The target is the probable cGMP 3',5'-cyclic phosphodiesterase subunit delta, from Bilateria.

Target sequence: MENRAEEILKGFQVNWICLKDADGGTVFWQGSDDLSLPDIEHQAKVPKNILQCRAVSREFNFSSKEAMEKFRLEQKVLFKGRCLEEWYFDFGFVMADSTNTWQSVMEAAPESQMMPASILNGNIVIETKFFDDDLLITTSKVRLFYV

Starting minibinder sequence: KIEPEDEDERRGATEFKMEYEGKSYDVLKYIDYDEDGDEVVVVELYDEDGNLVKRQVFKNLKLIYEEEFFNR

A model of the two together, with the target as the first chain:
């Protein structure tokens, strides 16, 4: 009774993620927990100064047993449940039985209202939807704490 | 403000690192079209010295063409 999404998820794993300042390479945060796991709210502690950088570089290392035609992410930045931003990242074709390091750059939106870290702390949830094209594989949530 | 590094990136090319079959590669992946105009994915594998060692073409998740390059 497994469908295609369950088959992909069964062989899918996030191995590690590293967030860096895109301009200088300073590491803001890194973790090796599989943040794609559903049904729990993950937590991440990031330094407050991440809010001041122009752009964040993310290295996202994942393994997949199944090939995927158009692997992609939809990420929402939720403040107390309200969507402040939505981001789209397209990886594309994934070879079966591969481990890949995917680098993305995320620039601060110019028109965003920047709230202080004290207001954002514990109130930001990153909701990530993992897709193969239009097929939803899983949804994960990470709550951010600005320390 | 992000722009492609070369002309292949302007056609949807991406660069990433991949471990596959126990080896590490730098990969260039891009979309191309076959003689019928159907979309294919080209995957070019470069070894750690920067040499192209394999080019694969996939259609509908299936390998349809493979070329190996042997350098010293």
């Amino acid at each position: 009774m497994e469908n295609r999404a369950e088959e992909i998820l069964k062989g899918f794993q996030v191995n590690w993620i590293c967030l860096k300042d895109a301009d200088g390479g300073t590491v803001f945060w890194q973790g090796s927990d599989d943040l794609s796991l559903p049904d729990i709210e993950h937590q991440a502690k990031v330094p407050k100064n991440i809010l001041q950088c122009r752009a964040v570089s993310r290295e996202f290392n994942f393994s997949s047993k199944e090939a995927m035609e158009k692997f992609r992410l939809e990420q929402k930045v939720l403040f107390k449940g309200r969507c402040l931003e939505e981001w789209y990242f397209d990886f594309g074709f994934v070879m079966a039985d591969s481990t890949n390091t995917w680098q993305s750059v995320m620039e601060a939106a110019p028109e965003s209202q920047m709230m202080p870290a004290s207001i954002l702390n514990g109130n930001i949830v990153i909701e990530t939807k993992f897709f193969d094209d239009d097929l939803l594989i899983t949804t994960s949530k990470v709550r951010l704490f600005y320390v | 403000k992000i722009e492609p590094e070369d002309e292949d990136e302007r056609r949807g090319a991406t660069e990433f690192k991949m471990e596959y079959e126990g080896k590490s590669y730098d990969v260039l992946k891009y979309i191309d079209y076959d003689e019928d105009g159907d979309e294919v994915v080209v995957v070019e594998l470069y070894d750690e010295d920067g040499n192209l060692v394999k080019r694969q073409v996939f259609k509908n998740l299936k390998l349809i063409y493979e070329e190996e390059f042997f350098n010293r």

All structures and binding outcomes here are computed predictions, and none has been checked by experiment.

## Mutant 1: F58S

The swap F58S, in the binder's fourth strand, is predicted to impair binding severely. In the starting design, F58 rests against target F93 and M95; with serine there, the model cannot place the binder reliably. A small polar side chain probably leaves these two hydrophobic residues poorly covered. The starting design remains the current lead.

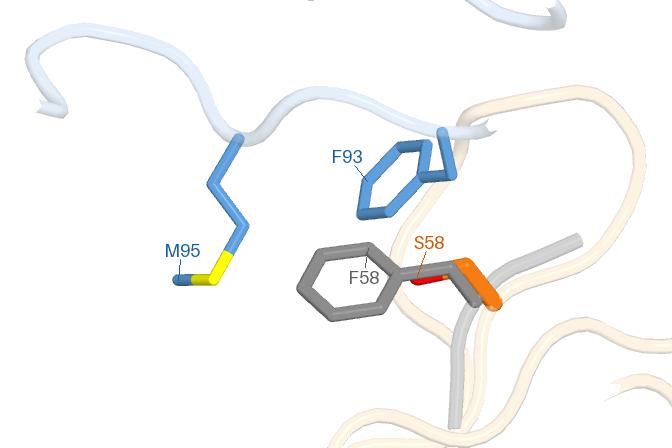
F58S laid onto the earlier design's pose, with the old side chain in gray, the new one in orange and target F93 and M95 in blue. Only one of the repeated predictions is pictured each time, with dashes for its possible hydrogen bonds; the text goes by what most predictions agree on, which may be fewer bonds.

## Mutant 2: M18N

With M18N, in the binder's first strand, the design comes out far behind in the prediction. M18 lies against target M95 and S98, whereas the asparagine mutant has no dependable docking arrangement. Asparagine is shorter and more polar, which suggests that methionine's nonpolar contact matters here. M18 stays.

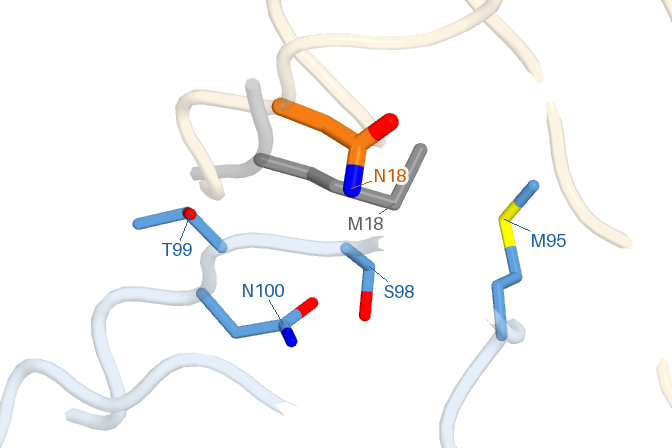
M18N beside target M95, S98, T99 and N100.

## Mutant 3: F16Y and V43S

Pairing F16Y in the first strand with V43S in the third makes the design less likely to bind, by the model. Y16 keeps phenylalanine's contacts with target F91 and N100, but S43 loses valine's contact with target F93. Binder Y20 also picks up target D97. Reduced cover over F93 is a plausible cause, though the added hydroxyl at position 16 could contribute. Neither swap is kept.

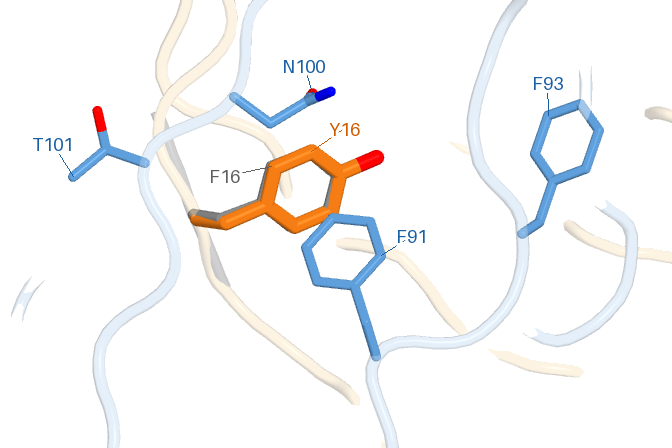
F16Y among target F91, F93, N100 and T101.

## Mutant 4: G12Q and V43L

Together, G12Q in the binder's first helix and V43L in its third strand are predicted to improve binding. Position 12 has no consistent target contact before or after, and L43 meets target F93 as valine does. Nearby, binder Y20 shifts from target S98 to D97.

The larger leucine may fill the space beside F93 more fully, and glutamine generally suits a helix better than glycine does, but their effects cannot be separated. Both swaps enter the current lead.

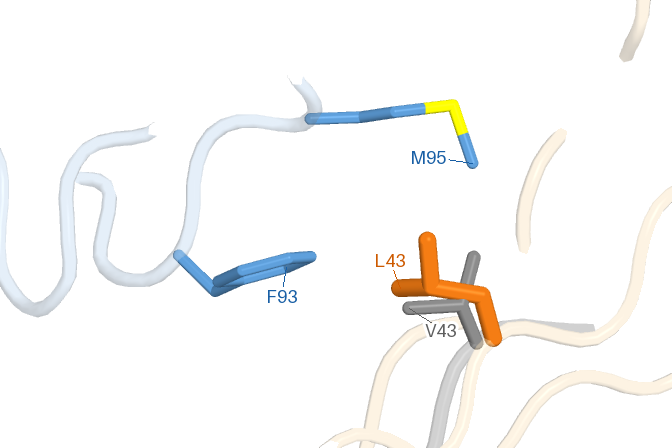
V43L next to target F93 and M95.

## Mutant 5: F16I

The first-strand swap F16I is predicted to be harmful. Phenylalanine reaches both target F91 and N100, while isoleucine reaches only F91. Being hydrophobic is apparently not enough here, since the shorter, branched side chain does not span the same surface as the flat ring. The current lead keeps F16.

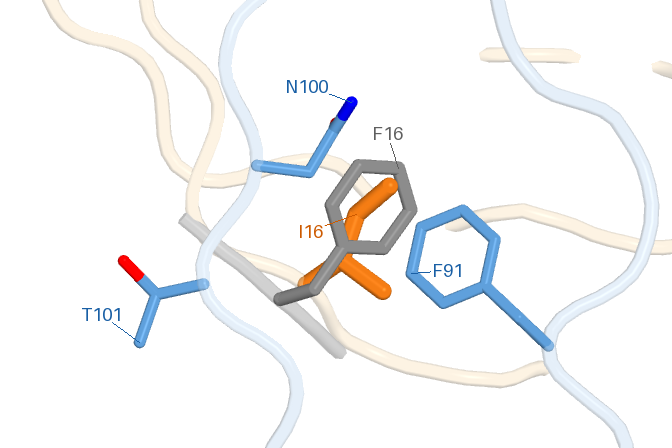
F16I with target F91, N100 and T101.

## Mutant 6: E19S

E19S, in the first strand, comes out about level with the current lead in the prediction. Both glutamate and serine form a backbone-to-backbone hydrogen bond with target T99. Strands pair through their main-chain atoms, which probably explains why the side chain can shrink and lose its charge at little cost. The swap is not carried forward.

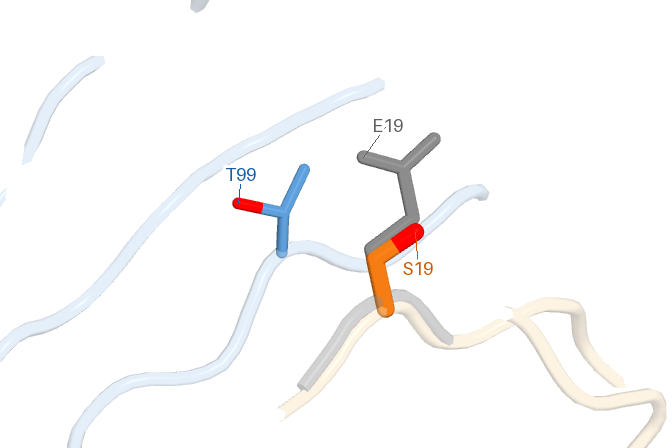
E19S opposite target T99.

## Mutant 7: M18Q

The model makes M18Q, in the first strand, much less likely to bind. Glutamine preserves methionine's contacts with target M95 and S98 and even adds a hydrogen bond to target N100, so the contacts alone do not explain the drop. Burying a polar amide may cost more than that bond repays, a reading that also fits M18N. Methionine is retained.

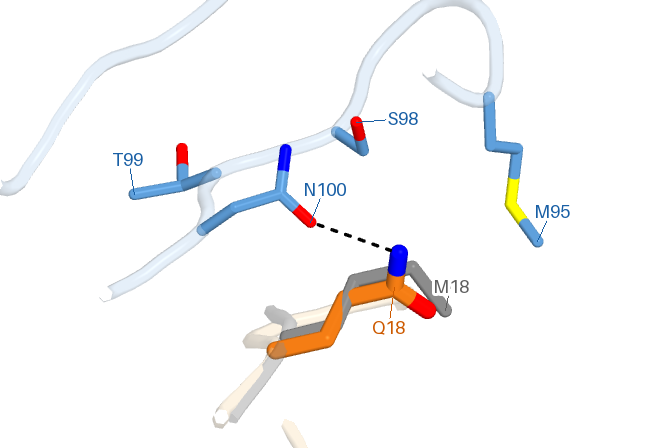
M18Q near target M95, S98, T99 and N100.

## Mutant 8: F16W

F16W, in the first strand, is predicted to be very harmful. Tryptophan still touches target F91 and N100 and gains a hydrogen bond to N100. Elsewhere, however, binder K29 loses its hydrogen bond to the backbone of target F93, and binder L61 loses target M68. The larger ring may shift the binder enough to disturb other parts of the interface. F16 stays in place.

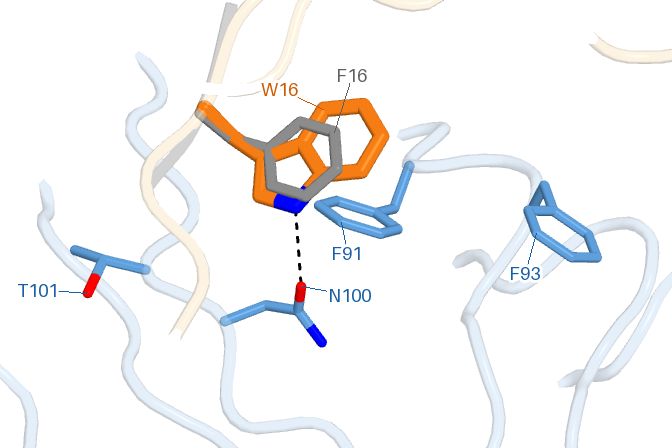
F16W alongside target F91, F93, N100 and T101.

## Mutant 9: F58Y

In the fourth strand, F58Y is predicted to be harmless, with no clear gain. Tyrosine lies against target F93 and M95 just as phenylalanine does. Set beside F58S, this suggests that the position needs the ring's broad nonpolar surface and can accommodate an extra hydroxyl. The current lead is unchanged.

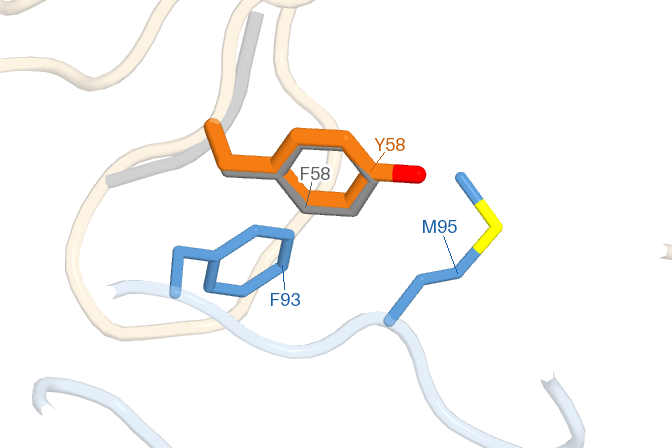
F58Y beside target F93 and M95.

## Mutant 10: Y20D

The first-strand swap Y20D puts the design far behind in the prediction. Tyrosine contacts target M95 and D97; aspartate keeps only M95, and binder L61 also loses touch with target M68. Aspartate offers much less surface and brings a negative charge near the acidic D97, so both poorer packing and repulsion are plausible. The swap is dropped.

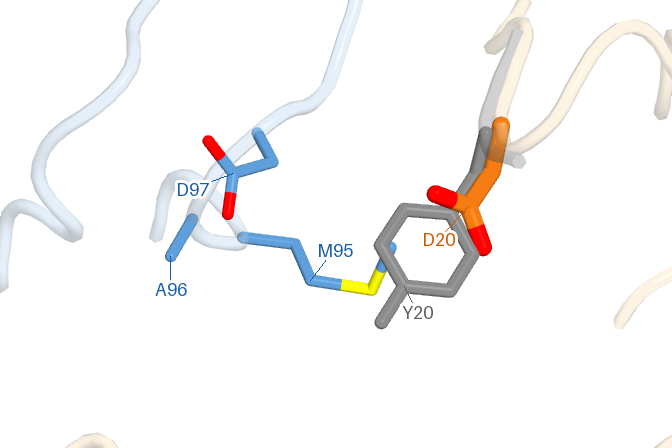
Y20D near target M95, A96 and D97.

## Mutant 11: K29Y and L61N

Combining K29Y in the second strand with L61N in a binder loop is predicted to impair binding greatly. In the current lead, K29 hydrogen-bonds to the backbone of target F91 and F93, and L61 nestles among target A67, M68, E69 and F93. The mutant yields no trustworthy bound structure. Losing either lysine's amino group or leucine's hydrophobic fit could be responsible, as could both. Neither swap is adopted.

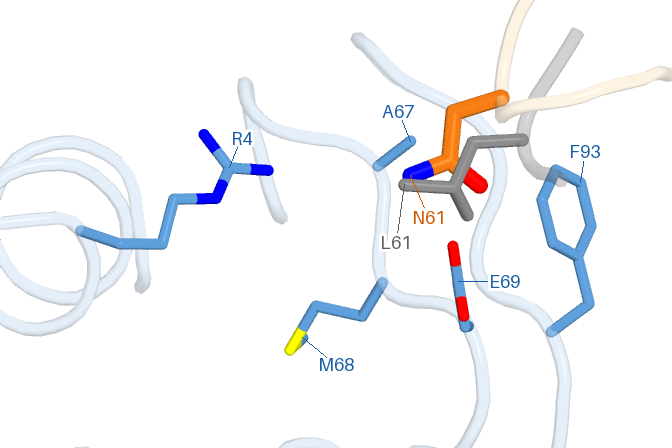
L61N with target R4, A67, M68, E69 and F93.

## Mutant 12: V41W

With V41W in the third strand, the design is about as likely to bind as the current lead, by the model. Valine touches only target F93. Tryptophan touches G92 as well and hydrogen-bonds to both the backbone and the side chain of target E69. Binder K29 also settles against target F91, and binder E39 forms a salt bridge with target K70.

There appears to be room for a large residue here, yet the extra contacts bring no predicted advantage, for reasons they do not reveal. V41 stays.

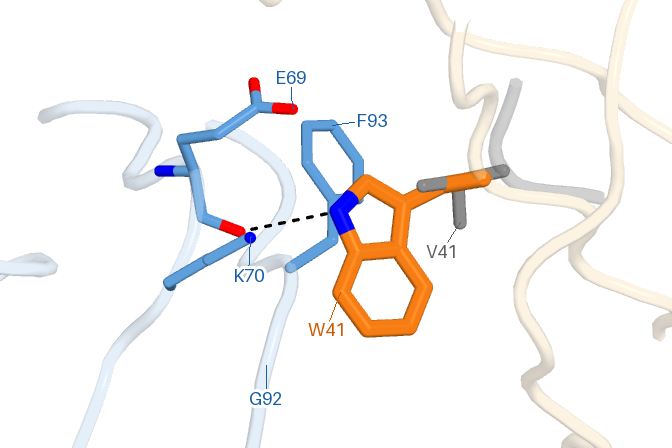
V41W among target E69, K70, G92 and F93.

## Mutant 13: D26E

The second-strand swap D26E is predicted to be harmless. Neither aspartate nor glutamate makes lasting contact with the target. A slightly longer side chain of the same charge, away from the interface, presumably has little to disturb or improve. The current lead keeps D26.

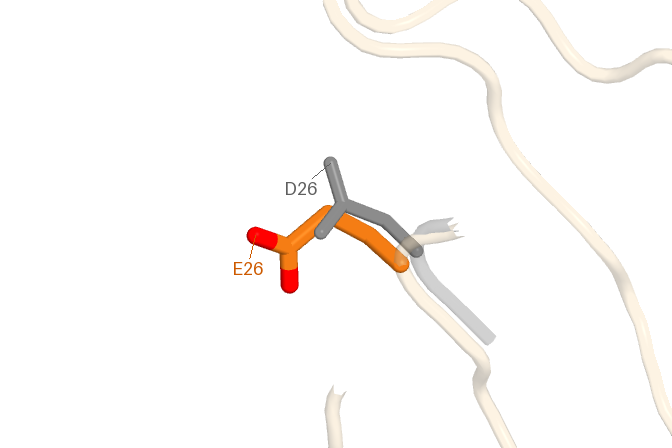
D26E, with no target residue close enough to be drawn.

## Mutant 14: Q56R

Q56R, in the fourth strand, comes out ahead in the prediction. Glutamine only grazes target M95, whereas arginine lies against it, and binder L43 now reaches M95 too. No new salt bridge appears, so the benefit probably comes from arginine's long side chain helping to enclose the methionine. R56 joins Q12 and L43 in the current lead.

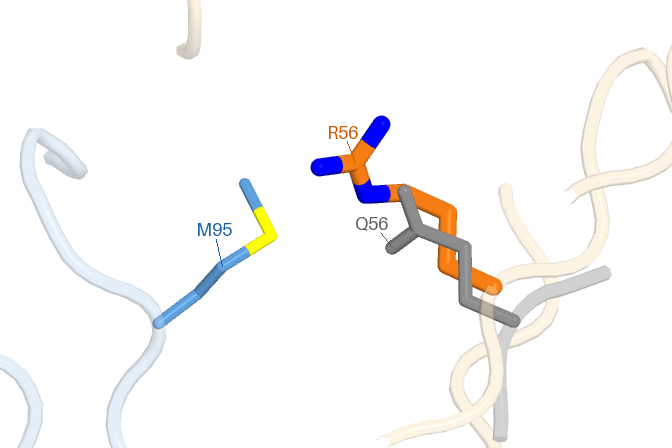
Q56R next to target M95.

## Mutant 15: E19Q and K29I

The mutant carrying E19Q in the first strand and K29I in the second is far less likely to bind, by the model. In the current lead, E19 pairs with the backbone of target T99, and K29 hydrogen-bonds to the backbone of target F91 and F93; the mutant cannot be positioned with any certainty.

K29I is the likelier cause, because isoleucine's side chain cannot donate hydrogen bonds and position 19 tolerates serine, but neither swap is tested alone. Both are discarded.

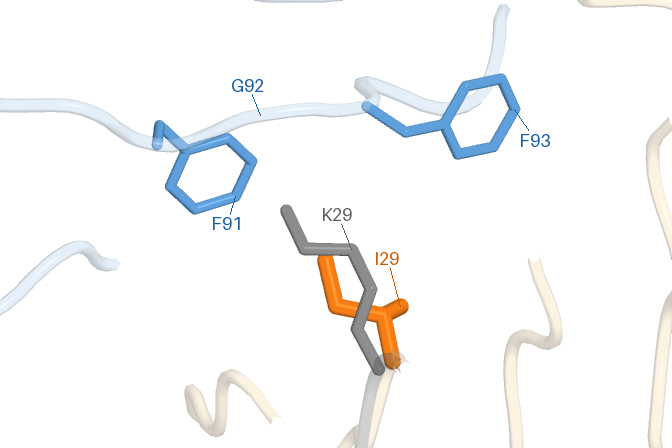
K29I laid onto the earlier design's pose, beside target F91, G92 and F93.

## Mutant 16: Y20R

Y20R, in the first strand, is predicted to impair binding. Arginine keeps tyrosine's contacts with target M95 and D97 and adds a hydrogen bond to the backbone of target A96, so no lost contact accounts for the result. With aspartate and arginine both behind, a rigid aromatic ring may suit this spot better than a side chain of either charge. Y20 is retained.

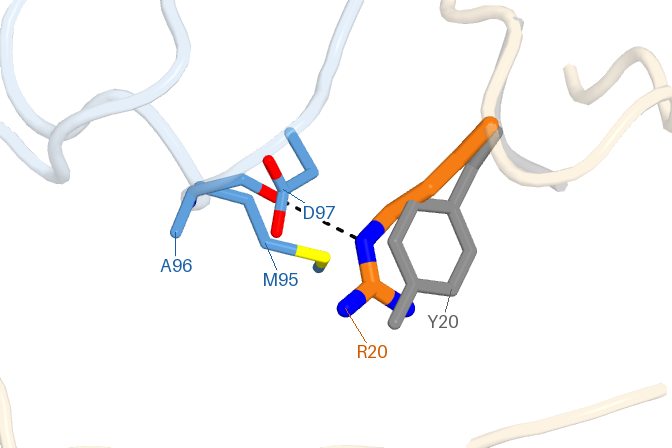
Y20R alongside target M95, A96 and D97.

## Mutant 17: K17H

The first-strand swap K17H leaves predicted binding essentially unchanged. Histidine preserves lysine's main-chain hydrogen bond with the backbone of target T101. As at binder position 19, the strand pairing seems to matter more than the side chain. The swap is not taken up.

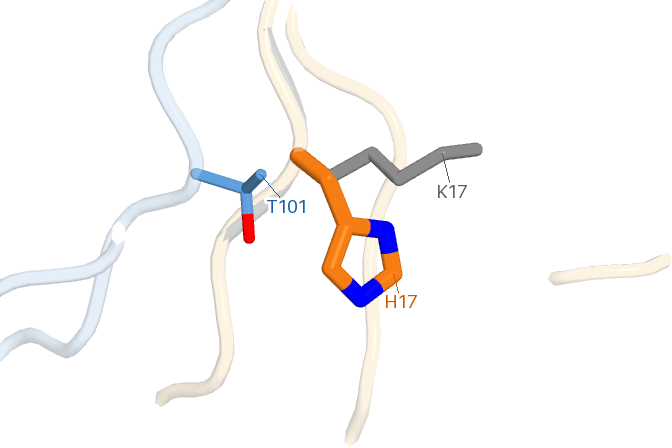
K17H opposite target T101.

## Mutant 18: V41F and R56V

V41F in the third strand and R56V in the fourth are together predicted to be very harmful. F41 keeps valine's contact with target F93, but V56 no longer holds against target M95. New contacts from binder Y20 to target S98 and from binder K29 to target F93 do not compensate. Since position 41 accepts tryptophan in an earlier lead, suspicion falls on the short valine at 56, though V41F may share the cost. Neither is kept.

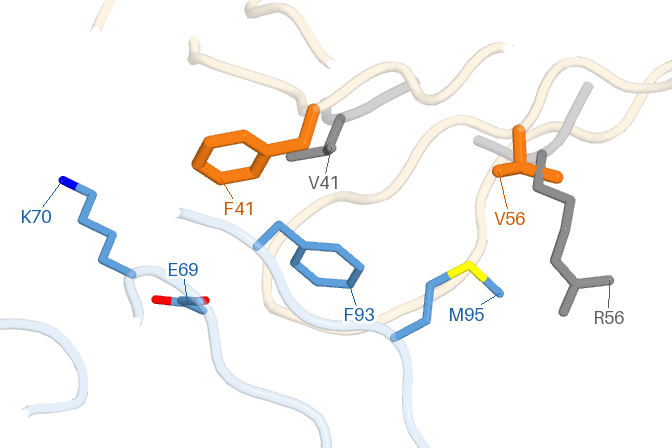
V41F and R56V with target E69, K70, F93 and M95.

## Mutant 19: K29Y and R56Y

With K29Y in the second strand and R56Y in the fourth, the design comes out behind in the prediction. Y29 leans on target G92 and F93 but lacks lysine's hydrogen bonds to the target backbone. Y56 still contacts target M95, and binder Y20 moves from target D97 to S98. The missing hydrogen bonds are a reasonable explanation, although R56Y may also contribute. The current lead stands.

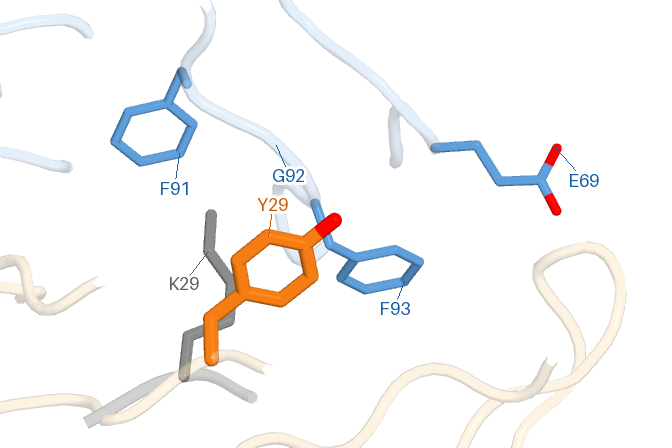
K29Y near target E69, F91, G92 and F93.

## What the predictions favor

The best design overall carries G12Q, V43L and Q56R. It comes out ahead of the start in the prediction, and its interface is modelled with confidence.

Final sequence: KIEPEDEDERRQATEFKMEYEGKSYDVLKYIDYDEDGDEVVVLELYDEDGNLVKRRVFKNLKLIYEEEFFNR

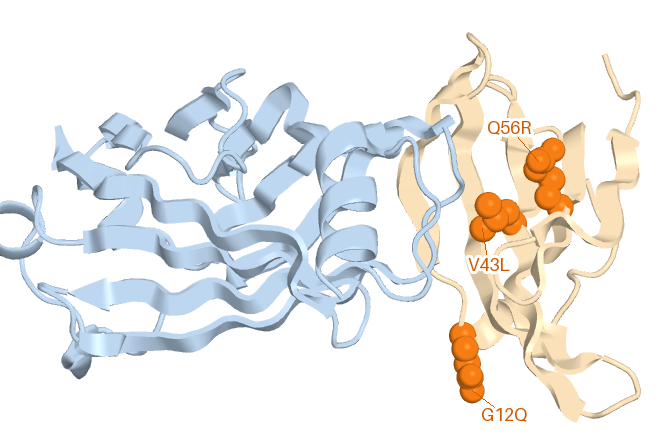
The whole final complex, with the target in pale blue, the binder in pale orange and the side chains that differ from the start as orange spheres.

The predictions favor a binder that pairs a strand with target T99 and T101 while covering the hydrophobic target residues F91, F93 and M95. Binder positions 17 and 19 supply the pairing through their backbones and tolerate the single swaps tried. Their neighbors are more selective, preferring phenylalanine at 16, methionine at 18 and tyrosine at 20.

Around target F93 and M95, the model favors an aromatic ring at binder position 58 and the long arginine at 56. Leucine at 43 touches both, though its predicted benefit is seen only together with G12Q, and position 41 accepts valine or tryptophan. Binder K29, which hydrogen-bonds to the target backbone, and L61, which meets the target loop at A67 to E69, appear worth keeping, on evidence from double swaps only.

The predictions argue against small polar residues at binder position 58, amides at 18, charges at 20 (especially aspartate), and either isoleucine or tryptophan at 16. Across these positions, they favor a well-fitting nonpolar surface over an extra hydrogen bond.